# Annotated Walk-Through: A Minibinder Against a TNase-like Domain

The target is a TNase-like domain-containing protein from Gammaproteobacteria, and the binder is a 92-residue minibinder.

Target sequence: MFKTHPLNTLFLSLIVSTKACFGEESLPVFARVVSVYDGDTFRVDIESWPRFLGKDLPIRVKGVDTPEMKGKCLLERKKAREAKEYTTYFLKSSKTVTLSNLERGKFFRVLADVEVAGRNLSRELIERELGVPY

Starting binder sequence: SEARRRRVKRQAKNLKKELRRLLKHVKEYIYDKIKEGGDKKELLALLKELKKEVKDAMKKVDKMEKAGKSGDEINDYAMNAHAKVQAKAAKI

Structure prediction before any mutation:
């Protein structure tokens, strides 16, 4: 068994990249929400992972870009708050959130498809005009 | 420019914060292993080593920011340092 690269962001990237099993990259991971920063960014605990990997992990929602909380105009800031409120509501509608298709991002963020009860957060945000396809 | 310098400074601050979070969770993991019957002397020695590595990495991030390195260069360094610490923790 070859064990080569243990970085959290590179570790996740290398695990996804170097795993021989084609299906492992699509397997869901179950997480508990710790905090919500904005409409497309939140933190989770992945209880099934060691603490140094899965605790307080920053998640960036794949496929959507929500307005910036510190945007230039009042309309953008209002939409950002609405997106954050919806994402908080969506994520809190269940004890656990399903994460899949994990990828490395900048600043230790983990990009993931995010689902609760079969509903995709990116799609829900876009349909409600709280974010745009990205 | 001034806007670029402010952005890189903010990015460096956030990268250091993530390094500190890693150390916190590594420390908790090591204490769990001690509680589960692991070799206390060996595990505390490893924790001391990892604390030094994180502290040194944070100092290097500061040096790079002050030296005018780009946000991408600082990010790449910090992510690599973070991964090295995780690698050592994974061997426990």
């Amino acid at each position: 068994m070859f064990k080569t690269h243990p970085l959290n962001t590179l570790f996740l990237s290398l695990i996804v990249s170097t795993k021989a099993c084609f299906g492992e990259e699509s397997l869901p991971v179950f997480a508990r929400v710790v905090s919500v920063y904005d409409g497309d960014t939140f933190r989770v605990d992945i209880e099934s992972w060691p603490r140094f990997l899965g605790k307080d992990l920053p998640i960036r929602v794949k496929g959507v870009d929500t307005p910036e909380m510190k945007g230039k105009c009042l309309l953008e800031r209002k939409k950002a708050r609405e997106a954050k409120e919806y994402t908080t509501y969506f994520l809190k509608s269940s004890k656990t959130v399903t994460l899949s298709n994990l990828e490395r991002g900048k600043f230790f963020r983990v990009l993931a498809d995010v689902e609760v009860a079969g509903r995709n957060l990116s799609r829900e945000l876009i349909e409600r005009e709280l974010g745009v396809p990205y | 420019s001034e806007a670029r310098r402010r952005r890189v400074k903010r990015q460096a601050k956030n990268l250091k914060k993530e390094l500190r979070r890693l150390l916190k969770h590594v420390k908790e993991y090591i204490y769990d292993k001690i509680k589960e019957g692991g070799d206390k002397k060996e595990l505390l020695a490893l924790l001391k080593e990892l604390k030094k590595e994180v502290k040194d990495a944070m100092k290097k991030v500061d040096k790079m920011e002050k030296a005018g390195k780009s946000g991408d260069e600082i990010n790449d360094y910090a992510m690599n340092a973070h991964a090295k610490v995780q690698a050592k923790a994974a061997k426990i």

Every structure and every binding outcome described here is computed, not measured, so whether any of these designs binds in reality is unknown.

## 1. Arg21Tyr with Lys84Asn

The first variant carries two substitutions in the binder, Arg21Tyr in helix 1 and Lys84Asn in helix 3. Its predicted binding is reduced, so the starting design remains the working design.

Arg21 begins with a mixed set of neighbours. It forms a salt bridge with the target's Asp56 and lies against the target's Arg43, a residue of like charge. Tyr21 still lies against Arg43 but no longer pairs with Asp56. Residue 84 has no steady contact with the target either before or after the change. The binder also shifts, bringing its Lys17 close to Arg43, another pairing of like charges. A likely reason for the loss is that neutral tyrosine cannot replace arginine's charge opposite Asp56, although the two substitutions are not separated here.

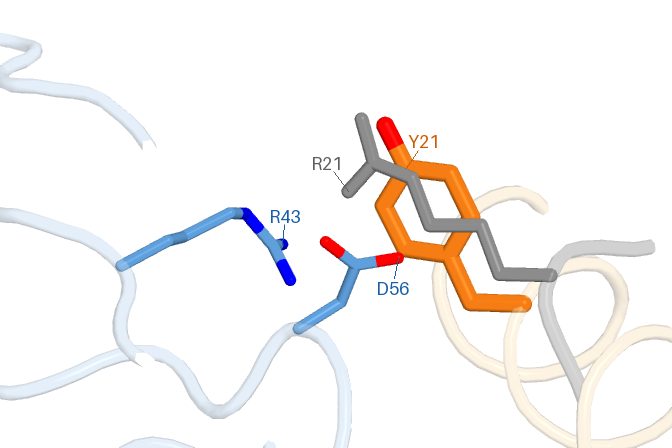
Close-up of Arg21Tyr with the target's Arg43 and Asp56; the old side chain is gray, the new one orange and the target's residues blue. Throughout, dashed lines are the polar contacts of just the one model drawn; the text counts only contacts that most of the models share.

## 2. Gln11Glu

This variant makes a single substitution near the start of helix 1, Gln11Glu. It ranks higher than the starting design, a predicted gain, and becomes the new working design with Glu11 carried forward.

The listed contact hardly explains this: Gln11 lies against the target's Phe107, and so does Glu11. What changes is charge, since glutamine is neutral and glutamate is normally negative. The target has basic residues in this region, including Lys106 and Arg43, so a negative charge may suit the surroundings even without a defined salt bridge. The binder's pose also shifts, and that may contribute.

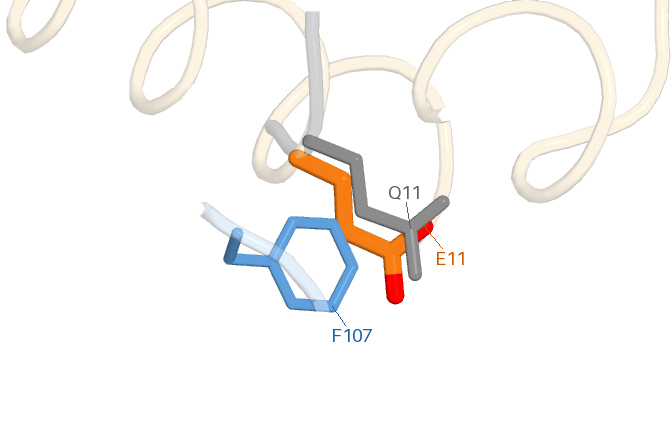
Close-up of Gln11Glu beside the target's Phe107.

## 3. Asp72Glu with Gln86Ser

Two helix 3 positions change together: Asp72Glu and Gln86Ser. The variant is much less likely to bind, by the model, and the working design stays as it was.

Asp72 forms a salt bridge with the target's Lys106. Glu72 keeps the negative charge but makes no steady contact with the target. At the other position, Gln86 lies against the target's Phe52 and hydrogen-bonds to its backbone; the smaller Ser86 keeps only the packing. Nearby, His25 moves from the target's Arg51 to Phe52, and Tyr29 loses its contact with Pro50. The lost salt bridge and hydrogen bond together plausibly account for a large drop, but the variant does not show which matters more.

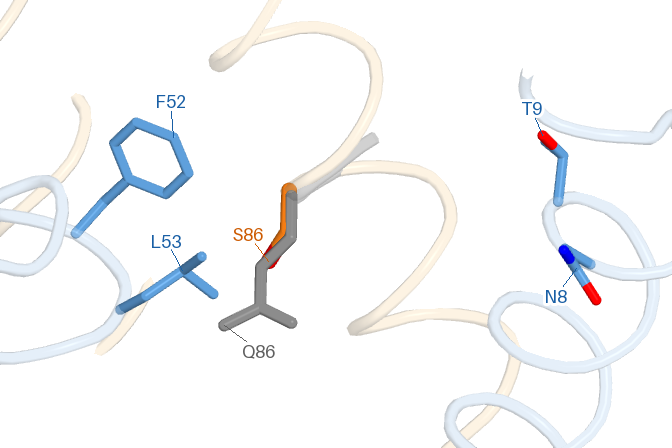
Close-up of Gln86Ser with the target's Asn8, Thr9, Phe52 and Leu53.

## 4. Glu28Gln with Asn75His

Here Glu28Gln in helix 1 is combined with Asn75His in helix 3. Predicted binding is essentially unchanged, so neither substitution is carried forward.

Glu28 both touches the target's Arg51 and forms a salt bridge with it. Gln28 keeps the touch but, being neutral, gives up the salt bridge. Asn75 lies against the target's Lys106 and hydrogen-bonds to the backbone of Phe107. His75 retains both interactions and adds packing against the Phe107 side chain. The new aromatic contact may offset the lost charge pair, or each change may matter little; the paired result cannot distinguish these. The pose shifts as well, and Tyr29 no longer touches the target's Pro50.

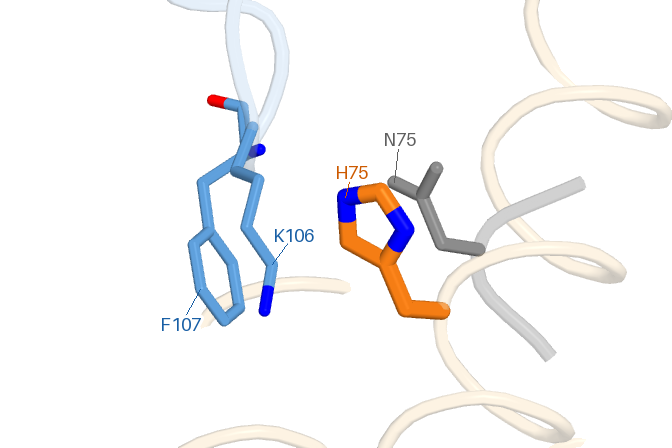
Close-up of Asn75His with the target's Lys106 and Phe107.

## 5. Arg21His with Asn75Lys

This variant returns to two positions already seen, with Arg21His in helix 1 and Asn75Lys in helix 3. It ranks far lower than the working design, which is retained.

In the working design, Arg21 pairs with the target's Asp56 while sitting near Arg43, and Asn75 contacts Lys106 and the backbone of Phe107. For the variant, the model does not settle on a trustworthy placement of the binder, so the new contacts of His21 and Lys75 cannot be read. One inference from charge is that Lys75 would bring a positive side chain towards the target's Lys106, where like charges repel. Histidine is also a weaker source of positive charge than arginine, so the share of the loss due to each substitution stays open.

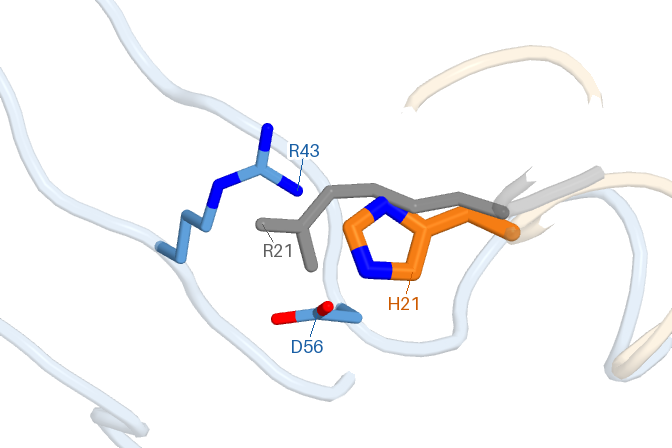
Close-up of Arg21His with the target's Arg43 and Asp56.

## 6. His25Phe with Met79Gln

The next variant joins His25Phe in helix 1 to Met79Gln in helix 3. It is expected to have reduced affinity, and the working design does not change.

His25 touches the target's Arg51, Lys55 and Asp56. Phe25 keeps all three and adds Phe52. Met79 packs against Arg104 and Phe108, whereas Gln79 reaches the backbone of Gly105, Phe107 and Phe108 through hydrogen bonds and touches Lys106 and Phe108. On paper, both positions gain contacts. The cost appears elsewhere: the pose shifts and the binder's Arg21 no longer packs against the target's Arg43. The contacts do not clearly explain the loss, and they offer a useful caution that a longer contact list need not mean better predicted binding.

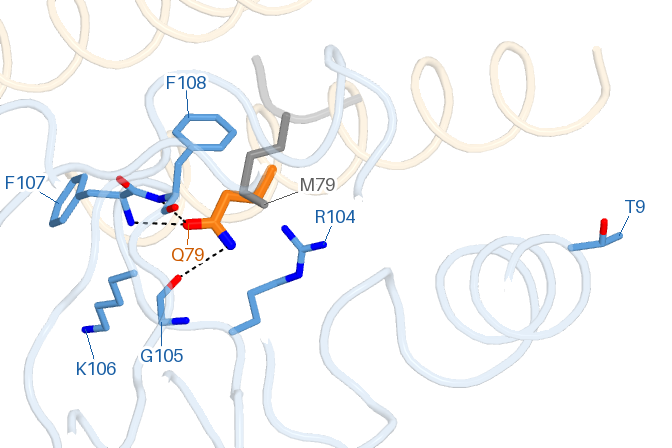
Close-up of Met79Gln with the target's Thr9, Arg104, Gly105, Lys106, Phe107 and Phe108.

## 7. Leu15Tyr with Arg21Trp

Two helix 1 residues are enlarged or made aromatic here, through Leu15Tyr and Arg21Trp. The result is a predicted loss, and Leu15 and Arg21 remain in the working design.

Leu15 lies against the target's Phe107 and Phe108, and Tyr15 still does. Arg21 gives up more: Trp21 makes only marginal contact with Asp56 and has no charge with which to form the earlier salt bridge. With the pose shifted, Glu28 loses its packing on Arg51, while Asn75 and Gln86 lose their hydrogen bonds to the backbones of Phe107 and Phe52. New contacts from His25 and Val26 to Phe52 do not compensate. The missing charge at position 21 is a reasonable suspect, but Leu15Tyr may share responsibility.

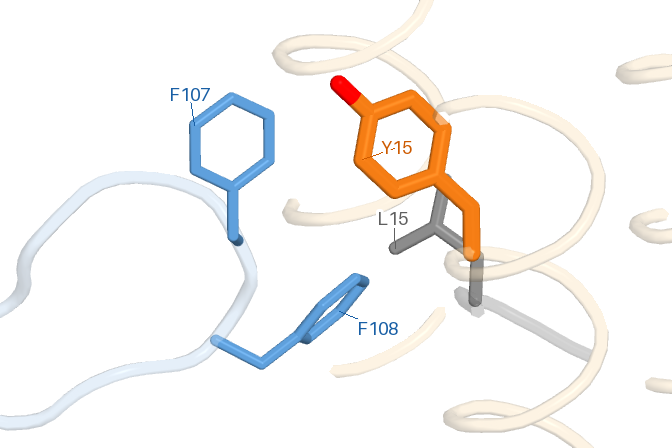
Close-up of Leu15Tyr with the target's Phe107 and Phe108.

## 8. Leu22Arg with Gln86Lys

This variant introduces two positive residues, Leu22Arg in helix 1 and Gln86Lys in helix 3. Predicted binding is improved by a large margin, and both Arg22 and Lys86 enter the working design.

Leu22 has only a marginal contact with the target's Phe52. Arg22 instead hydrogen-bonds to the backbone of Lys55 and Asp56, despite lying near the like-charged Arg43. Gln86 loses its hydrogen bond to the backbone of Phe52 on becoming lysine, but Lys86 packs against both Phe52 and Leu53. Around them, Leu19 and Ala78 gain contact with Phe108, and Met79 with Lys106; His25, Tyr29 and Ala90 each lose a contact. The new polar reach of Arg22 probably helps, though the gain belongs to the pair.

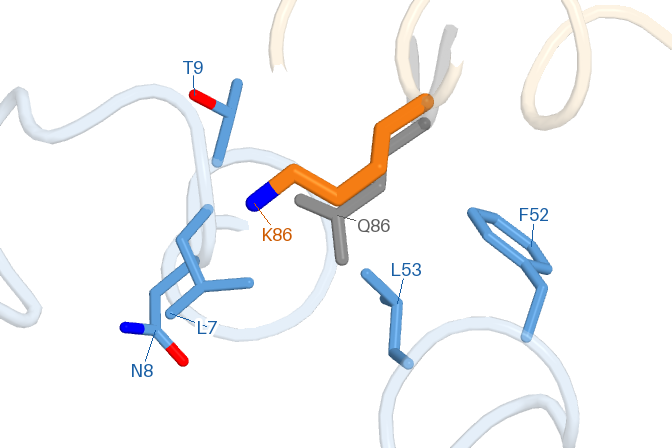
Close-up of Gln86Lys with the target's Leu7, Asn8, Thr9, Phe52 and Leu53.

## 9. Met79Gln

Met79Gln now appears alone, in the improved background. Predicted binding stays about the same, so the working design keeps methionine.

Met79 lies against the target's Arg104, Lys106 and Phe108. Gln79 holds on to Phe108 and exchanges the other packing for hydrogen bonds to the backbone of Gly105 and Phe108. Glutamine is polar and methionine largely nonpolar, so the likely reading is that one type of interaction substitutes for the other at little net cost.

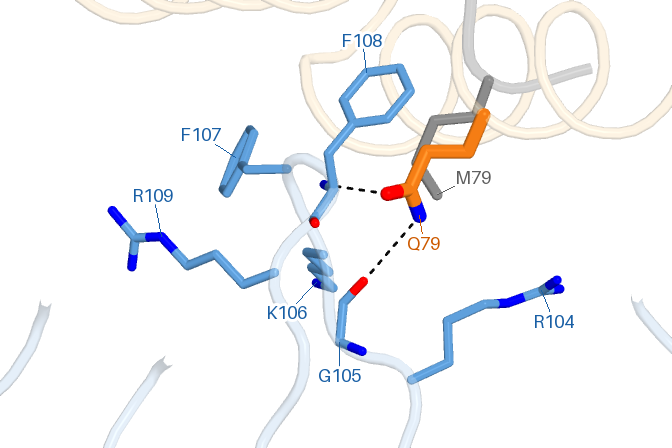
Close-up of Met79Gln with the target's Arg104, Gly105, Lys106, Phe107, Phe108 and Arg109.

## 10. Arg22Tyr with Lys86Met

Both recently introduced positive residues are replaced at once, by Arg22Tyr and Lys86Met. The variant ranks far lower, and Arg22 and Lys86 stay.

Arg22 hydrogen-bonds to the backbone of the target's Lys55 and Asp56. Tyr22 loses those bonds and packs against Phe108 instead. Lys86 touches Phe52 and Leu53, while Met86 touches only Phe52. Glu28 gains a salt bridge with Lys55, but Ala78 loses its contact with Phe108. The large predicted loss fits the idea that aromatic packing does not replace arginine's polar contacts at position 22, although the change at 86 prevents a clean assignment.

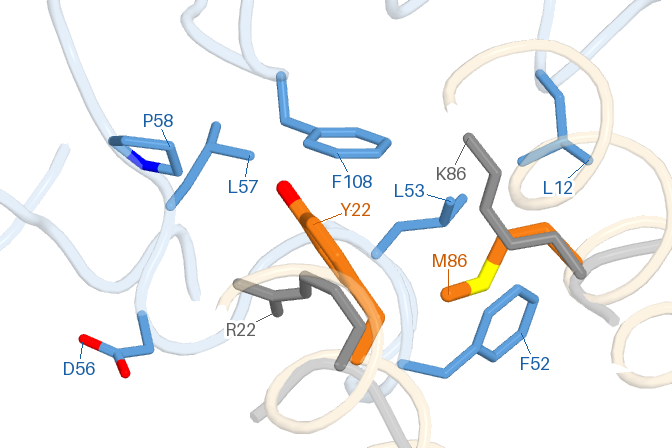
Close-up of Arg22Tyr and Lys86Met with the target's Leu12, Phe52, Leu53, Asp56, Leu57, Pro58 and Phe108.

## 11. Asn75Gly with Ala89Val

Helix 3 receives two substitutions, Asn75Gly and Ala89Val. The variant is more likely to bind, by the model, and both Gly75 and Val89 are carried forward.

Asn75 contacts the target's Lys106 and hydrogen-bonds to the backbone of Phe107. Gly75, with no side chain beyond a hydrogen, scarcely meets Phe107. That looks like a sacrifice, yet Asp72 now packs on Lys106 and Met79 on Phe107. At position 89, both alanine and valine lie against Phe52. Valine's larger nonpolar side chain may suit that aromatic neighbour better, but the contacts do not reveal which substitution produces the gain.

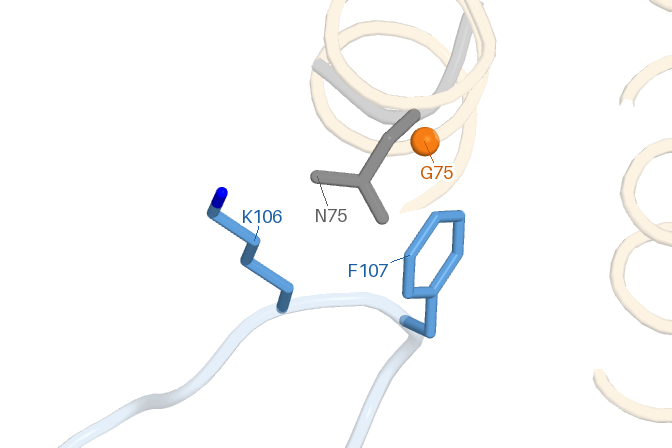
Close-up of Asn75Gly with the target's Lys106 and Phe107.

## 12. His25Ala

A single substitution, His25Ala, trims a side chain in helix 1. The predicted effect is negligible, and His25 remains in the working design.

His25 touches the target's Lys55 and Asp56. Ala25 keeps Lys55 and touches Phe52 in place of Asp56. Nearby, Glu28 gains a salt bridge with Lys55 and Tyr29 gains contact with Arg51. These additions may make up for the smaller side chain, so the histidine does not appear essential to the prediction.

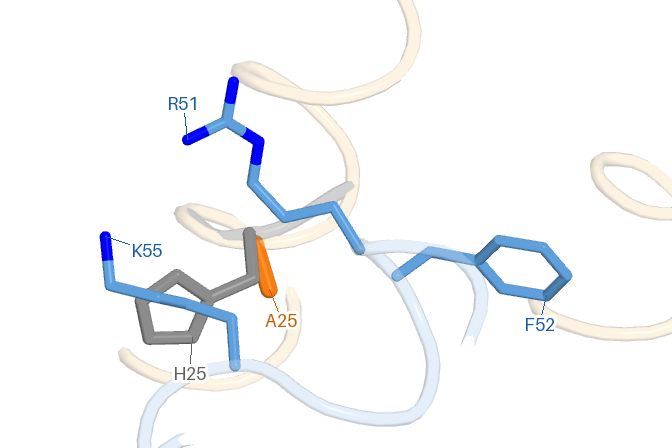
Close-up of His25Ala with the target's Arg51, Phe52 and Lys55, the old binder laid onto the new pose.

## 13. His25Ala with Glu28Asp

His25Ala returns, this time accompanied by Glu28Asp. Once more the variant ranks level with the working design, which is kept.

Ala25 again touches the target's Phe52 and Lys55. Glu28 packs on and forms a salt bridge with Arg51; Asp28 still packs on Arg51 but makes its salt bridge with Lys55. Tyr29 gains contact with Arg51, whereas Lys86 loses Leu53 and Lys24 comes close to like-charged Lys55. Since aspartate is also negative, a plausible account is that it simply changes partners between two basic target residues.

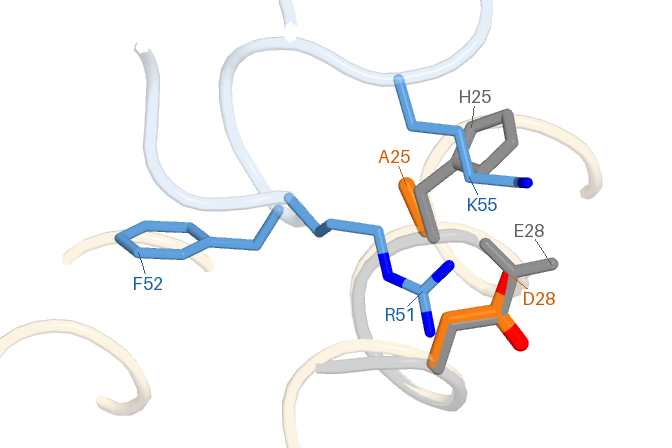
Close-up of His25Ala and Glu28Asp with the target's Arg51, Phe52 and Lys55, the old binder laid onto the new pose.

## 14. Glu11Asp

Glu11Asp shortens the acidic side chain introduced earlier in helix 1. Expected affinity is about the same, and Glu11 stays in place.

Both residues lie against the target's Phe107, and both are normally negative. The result is consistent with the negative charge mattering more than its exact reach at this position, but it does not prove that charge is the cause.

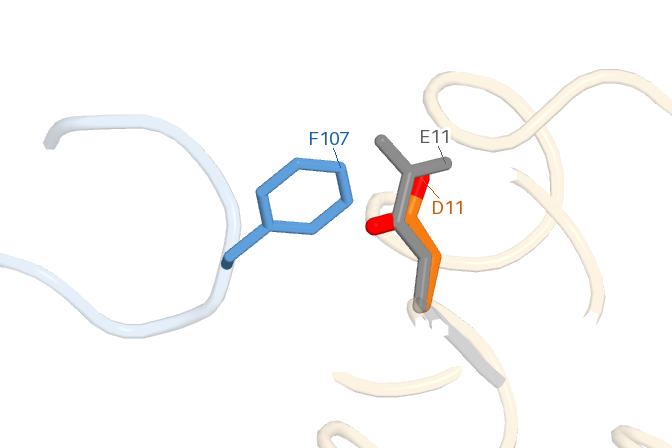
Close-up of Glu11Asp beside the target's Phe107, the old binder laid onto the new pose.

## 15. Arg22Phe with Lys86Gln

Positions 22 and 86 change together again, now as Arg22Phe and Lys86Gln. A large predicted loss follows, leaving the working design intact.

Arg22 hydrogen-bonds to the backbone of the target's Lys55 and Asp56 and also packs on Phe108. Phe22 makes only a marginal contact with Phe52. Gln86, by contrast, touches the same Phe52 and Leu53 as Lys86 does. Asp72 loses its packing on Lys106, and Met79 loses both Lys106 and Phe107. Nonpolar phenylalanine cannot supply arginine's side-chain hydrogen bonds, a likely contributor, yet the paired design still leaves some doubt about position 86.

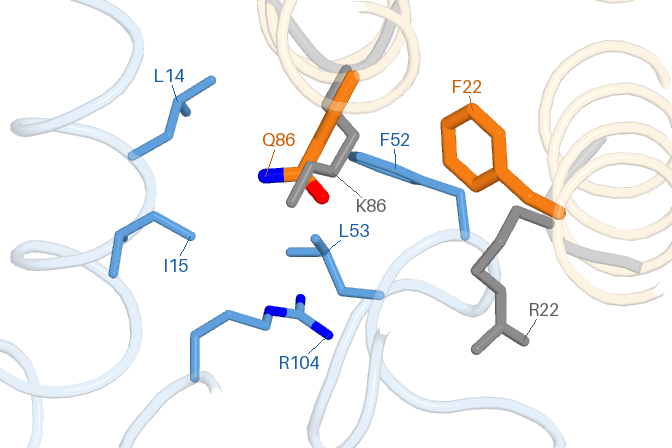
Close-up of Lys86Gln and Arg22Phe with the target's Leu14, Ile15, Phe52, Leu53 and Arg104, the old binder laid onto the new pose.

## 16. Leu50Ala with Met79Gln

This variant pairs Leu50Ala in helix 2 with Met79Gln in helix 3. Predicted binding is unchanged within the model's resolution, and neither substitution is adopted.

Residue 50 has no steady contact with the target as either leucine or alanine. Met79 packs on the target's Lys106, Phe107 and Phe108. Gln79 touches Arg104 and Phe108 and hydrogen-bonds to the backbone of Gly105, Phe107 and Phe108. As before, polar contacts plausibly stand in for methionine's packing.

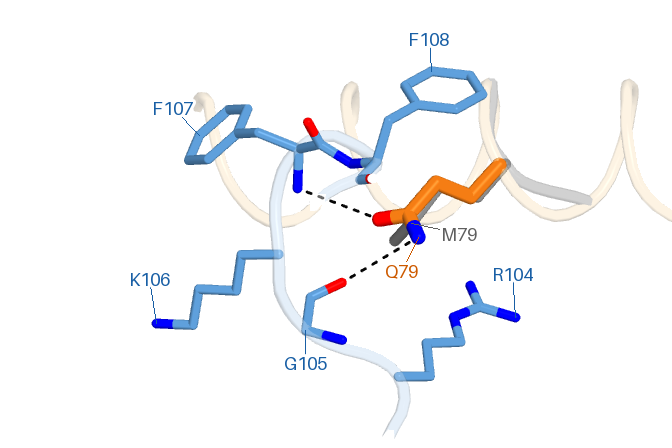
Close-up of Met79Gln with the target's Arg104, Gly105, Lys106, Phe107 and Phe108.

## 17. Arg22Pro with Val26Ala

Two helix 1 residues change, through Arg22Pro and Val26Ala. The variant is far less likely to bind, by the model, so Arg22 and Val26 remain.

Arg22 provides the hydrogen bonds to the backbone of Lys55 and Asp56, along with packing on Phe108; Val26 only grazes Phe52. The model gives no dependable placement for the variant, so its contacts cannot be compared. Proline lacks arginine's charge and hydrogen-bonding side chain and tends to disrupt helices, which offers a likely reason for the loss. Any part played by Val26Ala is unresolved.

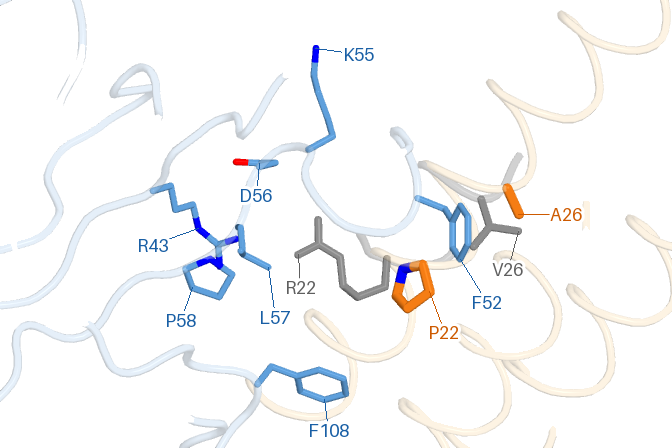
Close-up of Arg22Pro and Val26Ala with the target's Arg43, Phe52, Lys55, Asp56, Leu57, Pro58 and Phe108, the variant laid onto the earlier design's pose.

## 18. Asp72Glu with Ala78Arg

Helix 3 changes at two interface positions, Asp72Glu and Ala78Arg. The variant ranks far below the working design, which stands.

Asp72 packs on and forms a salt bridge with the target's Lys106, while Ala78 lies against Phe108. The variant's placement is too uncertain for its new contacts to be interpreted. Replacing small, nonpolar alanine with large, charged arginine may be difficult to accommodate beside Phe108, but Asp72Glu changes at the same time and could also contribute.

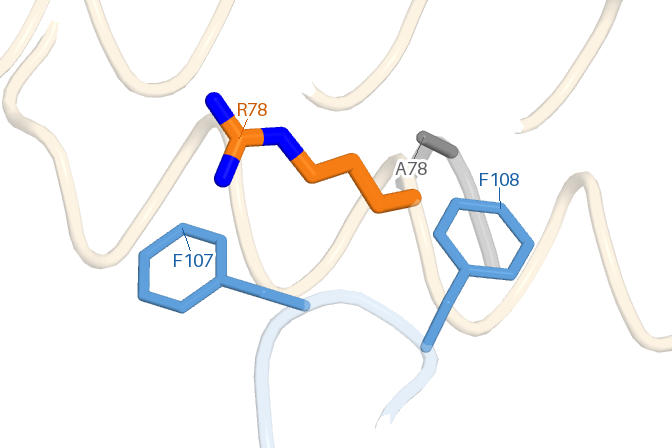
Close-up of Ala78Arg with the target's Phe107 and Phe108, the variant laid onto the earlier design's pose.

## The best design and what this target wants

The overall best design is the starting binder with Gln11Glu, Leu22Arg, Asn75Gly, Gln86Lys and Ala89Val. It ranks far higher than the start, and its predicted interface is modelled with confidence.

Final binder sequence: SEARRRRVKREAKNLKKELRRRLKHVKEYIYDKIKEGGDKKELLALLKELKKEVKDAMKKVDKMEKAGKSGDEIGDYAMNAHAKVKAKVAKI

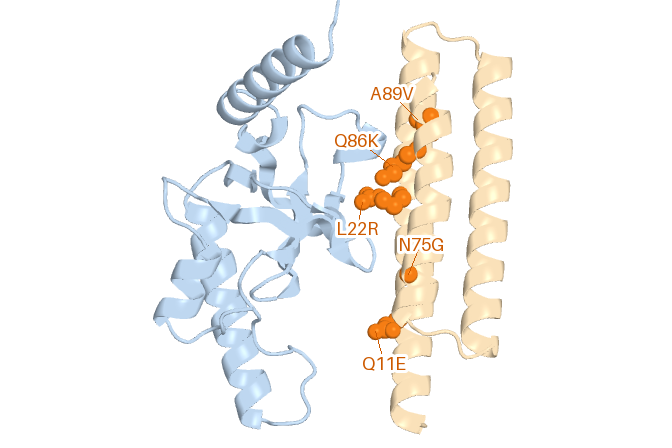
The whole final complex, with the target pale blue, the binder pale orange and the side chains that differ from the start shown as orange spheres.

The predictions favor a binder that uses helices 1 and 3 to combine nonpolar packing with well-placed charge. Leu15, Leu19, Ala78 and Met79 meet the target's Phe107 and Phe108, while Tyr29, Lys86 and Val89 meet Phe52. Nonpolar side chains suit much of this surface, but size matters: small Ala78 is the safer choice, since arginine there accompanies a large predicted loss. Position 79 is more flexible, accepting methionine or glutamine in the improved designs.

Acidic residues suit the target's basic patches. Glu18 pairs with Arg43, Glu28 and Asp32 with Arg51, and Asp72 with Lys106. Asp72 deserves particular caution, because both variants with glutamate there fall sharply, though each carries another substitution. Position 28 tolerates more change, and at position 11 either acid is predicted to serve.

Arginine is favored at positions 21 and 22, where it can pair with Asp56 and reach the backbone of Lys55 and Asp56, respectively. Every replacement of Arg21 and every replacement of the introduced Arg22 ranks lower, always alongside a second substitution. Lys86 belongs to the best design, but its separate value is unproven. Position 25 can shrink to alanine with little predicted effect, and position 75 can be glycine, whereas lysine there appears in a much weaker variant.

The predictions therefore advise against trading the arginines at 21 and 22 for aromatic residues, lengthening Asp72, or placing a bulky charge at position 78. They also advise against judging a design by its number of contacts alone.